Interviewer: The target is a DUF2087 domain-containing protein: MTLDFDRDRETVFEKHRRNDSMPGNSALKLLVLEELLDREFEVGEVYENDEFTRRIGEHFAEPIHLRRELVNFGYARYDNRENEYEVRTLELSEADVRANSHLERHAKDLGVLE

The starting antibody Fv, numbered sequentially along each chain, is: VH: QVQLQQSGPELVRPGVSVKISCKGSGYDFLFHDMHWVKQSHAKSLEWIGVFVPVLNTRNYNQKFKGRATMTVDKSSSTAYMELARLTSEDSAIYYCARESNDPDHEGALDYWGQGTSVTVSS VL: DIVLTQSPASLAVSLGQRATISCRASESLLYMDTNYLNWFQQKPGQPPKLLISAASKLASGVPARFIGSGSGTDFSLNIHPVEEDDTAMYFCQQYLISPRTFGGGTKLEIK

In silico complex, binder last:
Amino acid sequence: MTLDFDRDRETVFEKHRRNDSMPGNSALKLLVLEELLDREFEVGEVYENDEFTRRIGEHFAEPIHLRRELVNFGYARYDNRENEYEVRTLELSEADVRANSHLERHAKDLGVLE
Amino acid sequence: QVQLQQSGPELVRPGVSVKISCKGSGYDFLFHDMHWVKQSHAKSLEWIGVFVPVLNTRNYNQKFKGRATMTVDKSSSTAYMELARLTSEDSAIYYCARESNDPDHEGALDYWGQGTSVTVSS
Amino acid sequence: DIVLTQSPASLAVSLGQRATISCRASESLLYMDTNYLNWFQQKPGQPPKLLISAASKLASGVPARFIGSGSGTDFSLNIHPVEEDDTAMYFCQQYLISPRTFGGGTKLEIK
């Protein structure tokens, strides 16, 4: 029950990157976020807010929105005491989806989860 | 020039199946989810479901689950919806509708096919 | 399922005046600062056409005289000034909770 994107992943990312436009579509949005994570981040690493935001900003002009979505979808955890982001995973598992009501709603809408 | 061209009208007897096609052109088929909607003569619109090309997944309205089957042929940019075990209550116009990829219009159905009339007569 | 109730079922409006169409949802459509409501126009013999998404965002190519407003459970579509070409059915749709559902429609006629 993982999000198993097709071999078109790099093509979809580069089109949105070149257009400086995040997808409005939920599935494409997750695809772009996962490719971004794979390019810029390491699992288990902690980044200060400015550095986390800067790495996203190398690909998209509006990095604060993407930063928020990475947390909302569960790819990253925010520590507000230290103003830092931990990259938890580069891919969401079925267990991740079922443990997060926001993500679970999206997965059901996409037909990835019943 | 986004266009969704649906197959022609169907006149069928009860108990059979119908398969409706929807060919997309003028856009990248992979980037847009495809929805199916029923409009009966006496009733408002009913959502049948969505097909997600980039994931090859489907979400059906429970009302149609088990009778409706959505598939696609990516090479021809064509979506299909097959409805089985038809009754007179299935007589309606069936639309395909494309979901926007514009972040300002997330989830919106921005282009629709011309509709396919299905008439079930005994 | 979320029920959408439109009112009135039909209305007649003089050319150049204001038409107001109401859509009420059985549950709130507000989630994370977005109202998940679309408005569609449907002319006879044609498919629905998207007018407004997210309650108030005007779709591409739609004239600014179409104004969507409201939040939570109460929404409206205002058309001002009304033109002859606006004679159509109008539908609201919620897309927060699957299955997506539509209002029963409102018929607008120009006097």

Designer: Every structure and outcome here is a computed prediction, with no binding measured.

Interviewer: Where does the variant with heavy-chain L30S, D33E and L55N land relative to the start?

Designer: Far below it, with no reliable pose predicted. Originally, heavy-chain L30 rests against target D8, D33 hydrogen-bonds to target N25, and L55 nestles among target L3, F5, A27 and L110. Polar asparagine may suit that greasy patch poorly, but no edit is isolated.

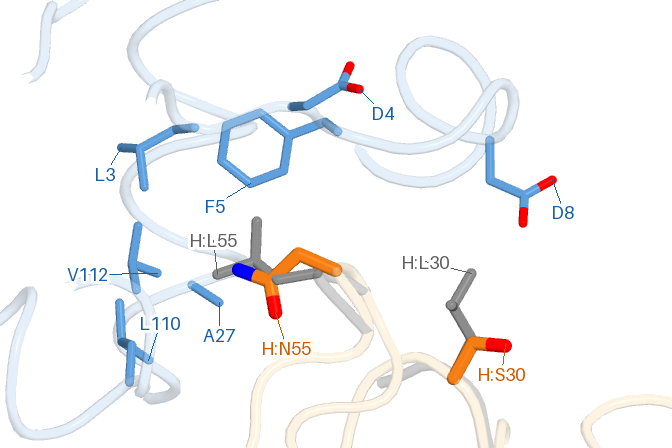
Heavy-chain L55N and L30S are overlaid on the earlier pose near target F5, D8 and A27, with old side chains gray, new ones orange and target residues blue. Throughout, dashed lines are the polar contacts of just the one model drawn; the discussion ignores those that don't recur across predictions.

Interviewer: Do heavy-chain L55R and R58S gain or lose affinity?

Designer: They lose a great deal of predicted affinity, leaving no dependable pose. Heavy-chain R58 only grazes target L110 and G111, so the likelier cause is putting a charge into the hydrophobic site of heavy-chain L55.

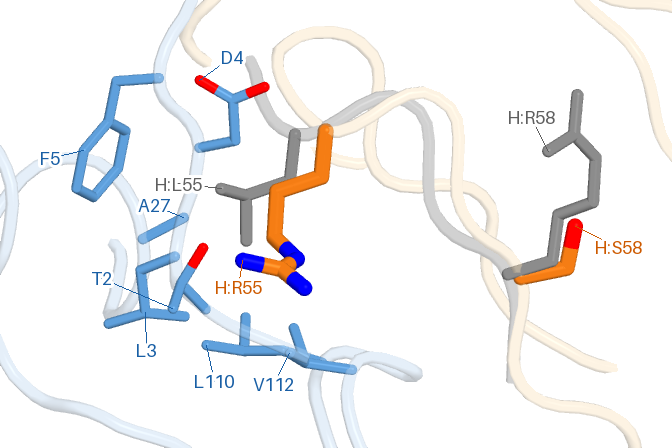
Heavy-chain L55R and R58S are overlaid on the earlier pose near target L3, F5, A27 and L110.

Interviewer: Do heavy-chain D28G and V50I with light-chain S98M improve affinity?

Designer: No, predicted affinity drops sharply and the pose becomes uncertain. Heavy-chain D28 merely brushes target K15, and the other two brush target D109. Such faint contacts don't explain the loss. The start remains the current lead.

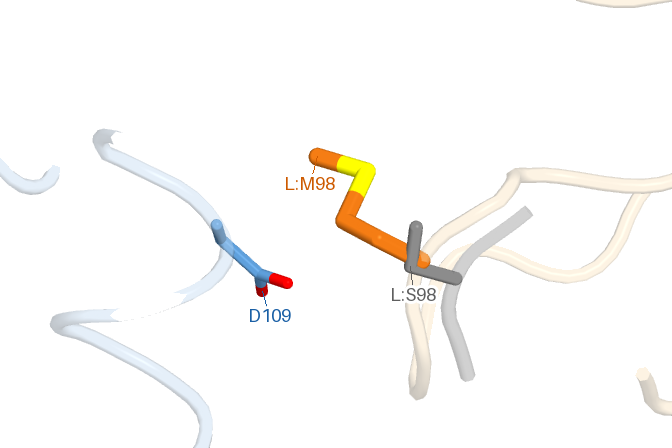
Light-chain S98M is shown with target D109.

Interviewer: How would you categorise light-chain Y31Q with L96F?

Designer: Affinity-enhancing, in the prediction. Light-chain Y31 lies against target H102 and R105, whereas glutamine hydrogen-bonds to both. Light-chain L96 hardly reaches the target, whereas phenylalanine presses against target R105 and adds a backbone hydrogen bond to it. Polar partners and a flat ring plausibly both suit that arginine. This becomes the current lead.

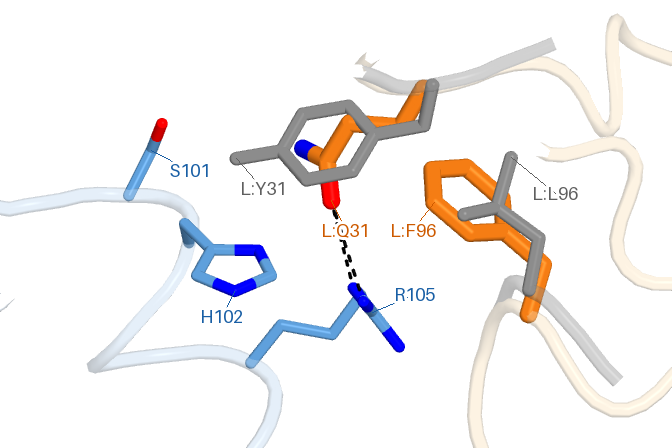
Light-chain Y31Q and L96F are shown with target S101, H102 and R105.

Interviewer: If the current lead acquires light-chain Q31E, I97T and S98A, which way does binding move?

Designer: Upward, the model predicts. Light-chain E31 keeps the hydrogen bond to target H102 and forms a salt bridge with target R105. Light-chain T97 meets that arginine where isoleucine had no stable contact, and A98 gains a backbone hydrogen bond to target D109. Together these seem to outweigh losing the contact of heavy-chain L55 with target L110 and the hydrogen bond of light-chain Y36 to target R105. All three edits carry forward.

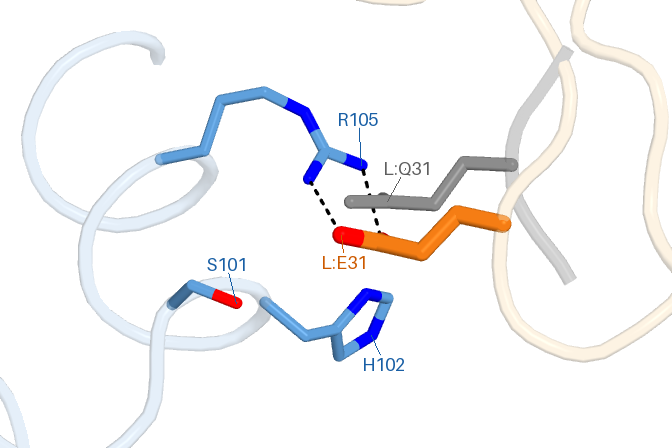
Light-chain Q31E is shown with target S101, H102 and R105.

Interviewer: Do heavy-chain D28E and L55E with light-chain F96P make the binder stick better?

Designer: No, predicted binding is much worse, without a trustworthy pose. In the current lead, heavy-chain D28 forms salt bridges with target R7 and K15. Glutamate keeps that charge, so I suspect the other edits: an acid in heavy-chain L55's hydrophobic patch, and a proline removing light-chain F96's ring from target R105.

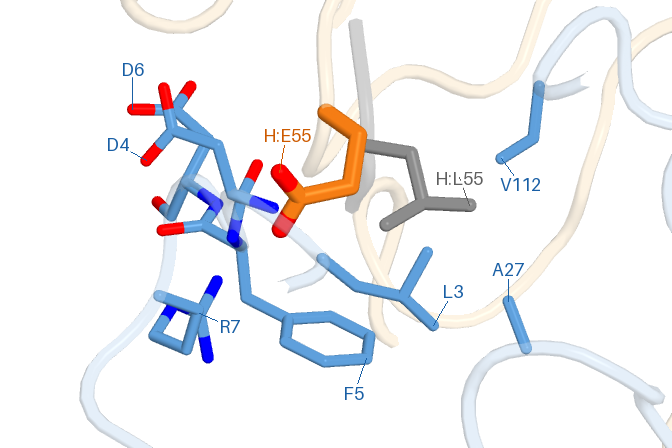
Heavy-chain L55E is overlaid on the earlier pose near target L3, F5 and A27.

Interviewer: Where does heavy-chain D102S land?

Designer: On par with the current lead, as modelled. Aspartate and serine both just skim target G24, so the charge appears to contribute little. The edit isn't kept.

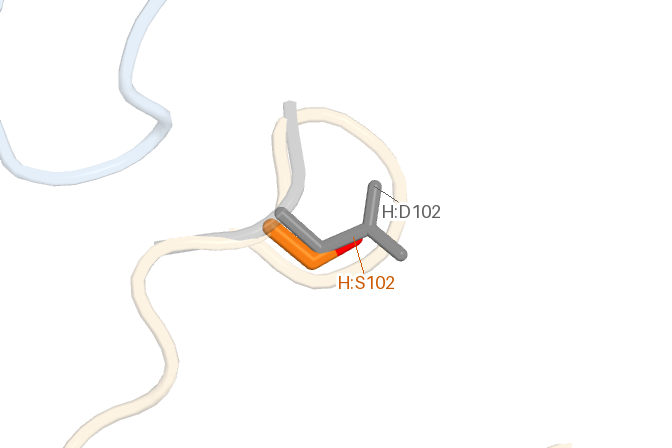
Heavy-chain D102S is shown, with no target residue close enough to draw.

Interviewer: Does heavy-chain V54I gain or lose affinity?

Designer: It gains predicted affinity and joins the current lead. Both residues sit against target F5 and L28 and make a backbone-to-backbone hydrogen bond with target D6. The partners are unchanged, so my inference is that isoleucine's extra carbon fills the hydrophobic space more snugly.

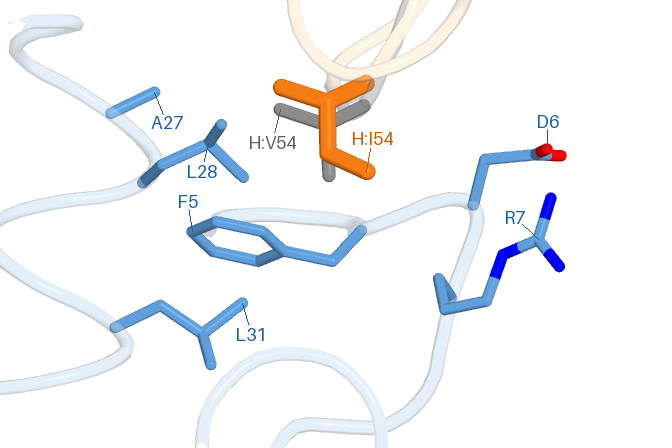
Heavy-chain V54I is shown with target F5, D6, A27 and L28.

Interviewer: Do heavy-chain F31D, D102S and P103I improve affinity?

Designer: No, computed affinity is steady. Heavy-chain F31 covers target V12, K15, H16 and L28. Aspartate keeps L28 and trades the remaining packing for salt bridges to target R7 and K15. Heavy-chain I103 reaches target M22 and H65, firming up proline's marginal contact, and I54 picks up target R7, while S102 stays peripheral. Gains and losses may cancel, and the current lead stands.

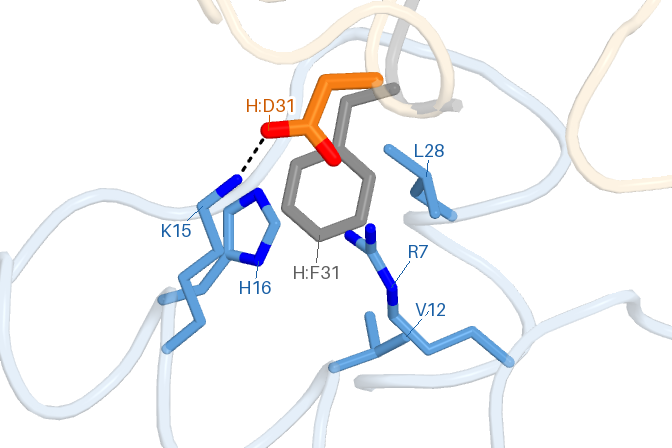
Heavy-chain F31D is shown with target R7, V12, K15, H16 and L28.

Interviewer: How would you categorise heavy-chain D33V and E106N with light-chain F96D?

Designer: Strongly affinity-reducing in the model, which finds no convincing pose. Valine cannot make heavy-chain D33's side-chain hydrogen bond to target N25. Asparagine cannot make heavy-chain E106's salt bridge to target K29, although it removes a like charge near target E69. Light-chain F96D takes the ring off target R105. Any of these could matter.

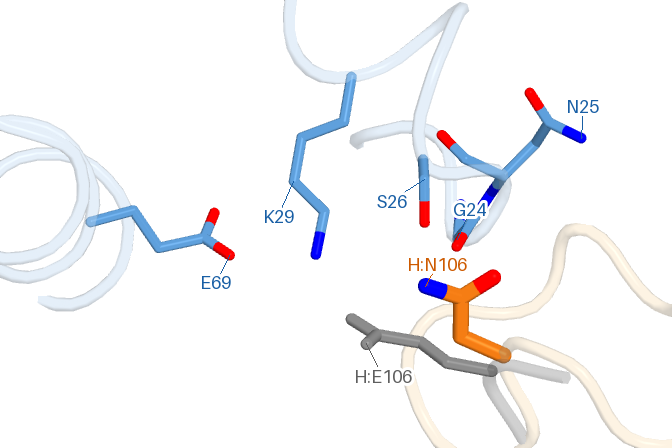
Heavy-chain E106N is overlaid on the earlier pose near target G24, K29 and E69.

Interviewer: With heavy-chain L55Y and light-chain F96V, which way does binding move?

Designer: Steeply downward, by prediction. Heavy-chain Y55 gives up leucine's contact with target F5, instead touching target L3, A27 and V112 and hydrogen-bonding to A27's backbone. Heavy-chain E106 gains a hydrogen bond to target S26. Light-chain V96, however, loses both the packing and the backbone hydrogen bond at target R105. The new bonds apparently don't compensate.

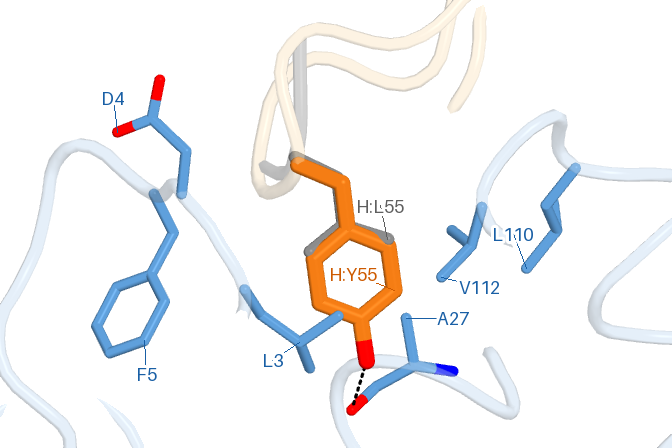
Heavy-chain L55Y is shown with target L3, F5, A27 and V112.

Interviewer: Do heavy-chain F31P, D33N and L55V make the binder stick better?

Designer: No, predicted binding stays roughly level, so they aren't kept. Heavy-chain P31 retains only target L28 from phenylalanine's packing but adds a backbone hydrogen bond to target N25. Heavy-chain N33 preserves aspartate's bond to that residue, suggesting the charge is dispensable. Heavy-chain V55 holds target F5 and swaps A27 for L3, so a smaller aliphatic residue seems acceptable. Elsewhere, heavy-chain T57 gains target V112, and heavy-chain N101 loses its bond to target H16.

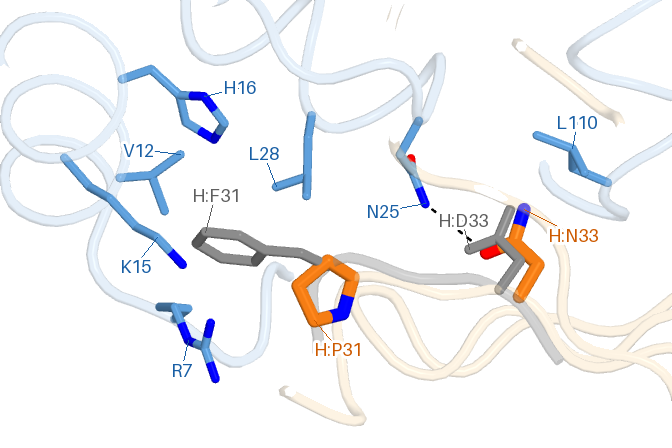
Heavy-chain F31P and D33N are shown with target V12, K15, H16, N25 and L28.

Interviewer: Where does heavy-chain I54V with light-chain F96L land?

Designer: Below the current lead in the prediction. Both edits restore starting residues. Heavy-chain V54 keeps the same partners, but isoleucine already ranks higher in a direct comparison. Light-chain L96 loses the packing and hydrogen bond at target R105, which may add to the cost.

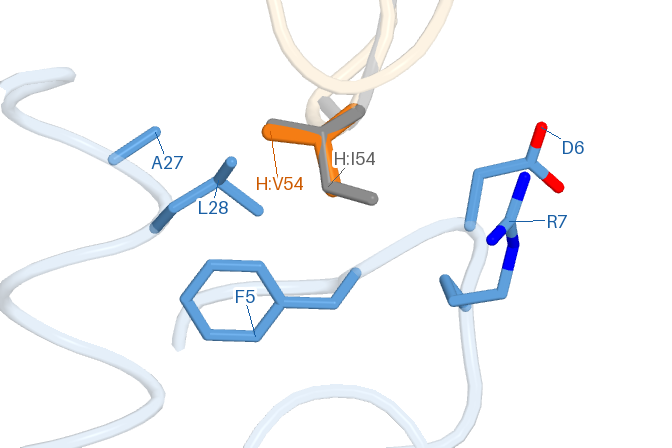
Heavy-chain I54V is shown with target F5, D6, A27 and L28.

Interviewer: Does heavy-chain D102S gain or lose affinity now that the current lead has I54?

Designer: Neither; predicted affinity is conserved. Either residue again only skirts target G24, and aspartate stays.

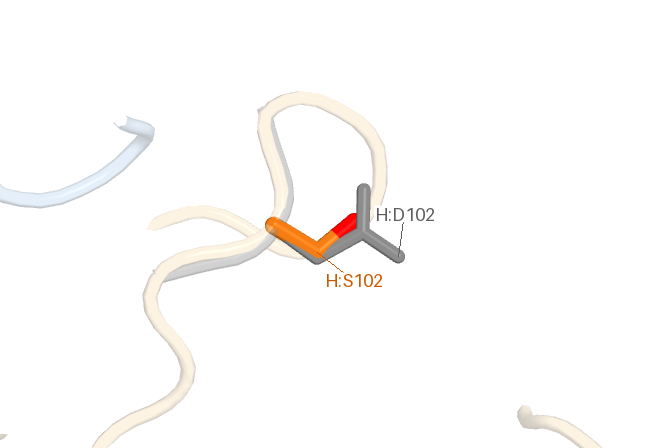
Heavy-chain D102S is shown without target residues, as none lies near enough.

Interviewer: Which design ranks best overall?

Designer: The one with heavy-chain V54I and light-chain Y31E, L96F, I97T and S98A. It is predicted to bind far better than the start, with a confidently modelled interface: VH: QVQLQQSGPELVRPGVSVKISCKGSGYDFLFHDMHWVKQSHAKSLEWIGVFVPILNTRNYNQKFKGRATMTVDKSSSTAYMELARLTSEDSAIYYCARESNDPDHEGALDYWGQGTSVTVSS VL: DIVLTQSPASLAVSLGQRATISCRASESLLEMDTNYLNWFQQKPGQPPKLLISAASKLASGVPARFIGSGSGTDFSLNIHPVEEDDTAMYFCQQYFTAPRTFGGGTKLEIK

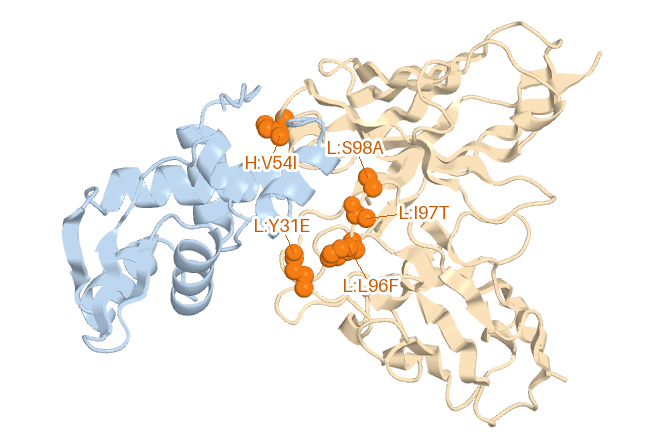
The final complex shows the target in pale blue, the binder in pale orange and side chains differing from the start as orange spheres.

Interviewer: What does this target want from a binder?

Designer: The predictions favor aliphatic side chains against target F5, A27 and L28: isoleucine at heavy-chain 54, and leucine or valine at 55. Around target H102 and R105, they favor glutamate at light-chain 31 and phenylalanine at 96, alongside T97 and A98.

Between these patches, they favor a short hydrogen-bonding residue at heavy-chain 33 for target N25. The best design also keeps heavy-chain N101 bonded to target H16, G24 and N25, heavy-chain T57 and N59 bonded to the target backbone at 108–110, and salt bridges from heavy-chain D28, K74 and E106 to target K15, D6 and K29, respectively. Heavy-chain 31, 102 and 103 look more tolerant.

The predictions argue against polar, charged or bulky residues at heavy-chain 55, glutamate or valine at heavy-chain 33, and losing the ring at light-chain 96, though each of those warnings comes from edits made in combination.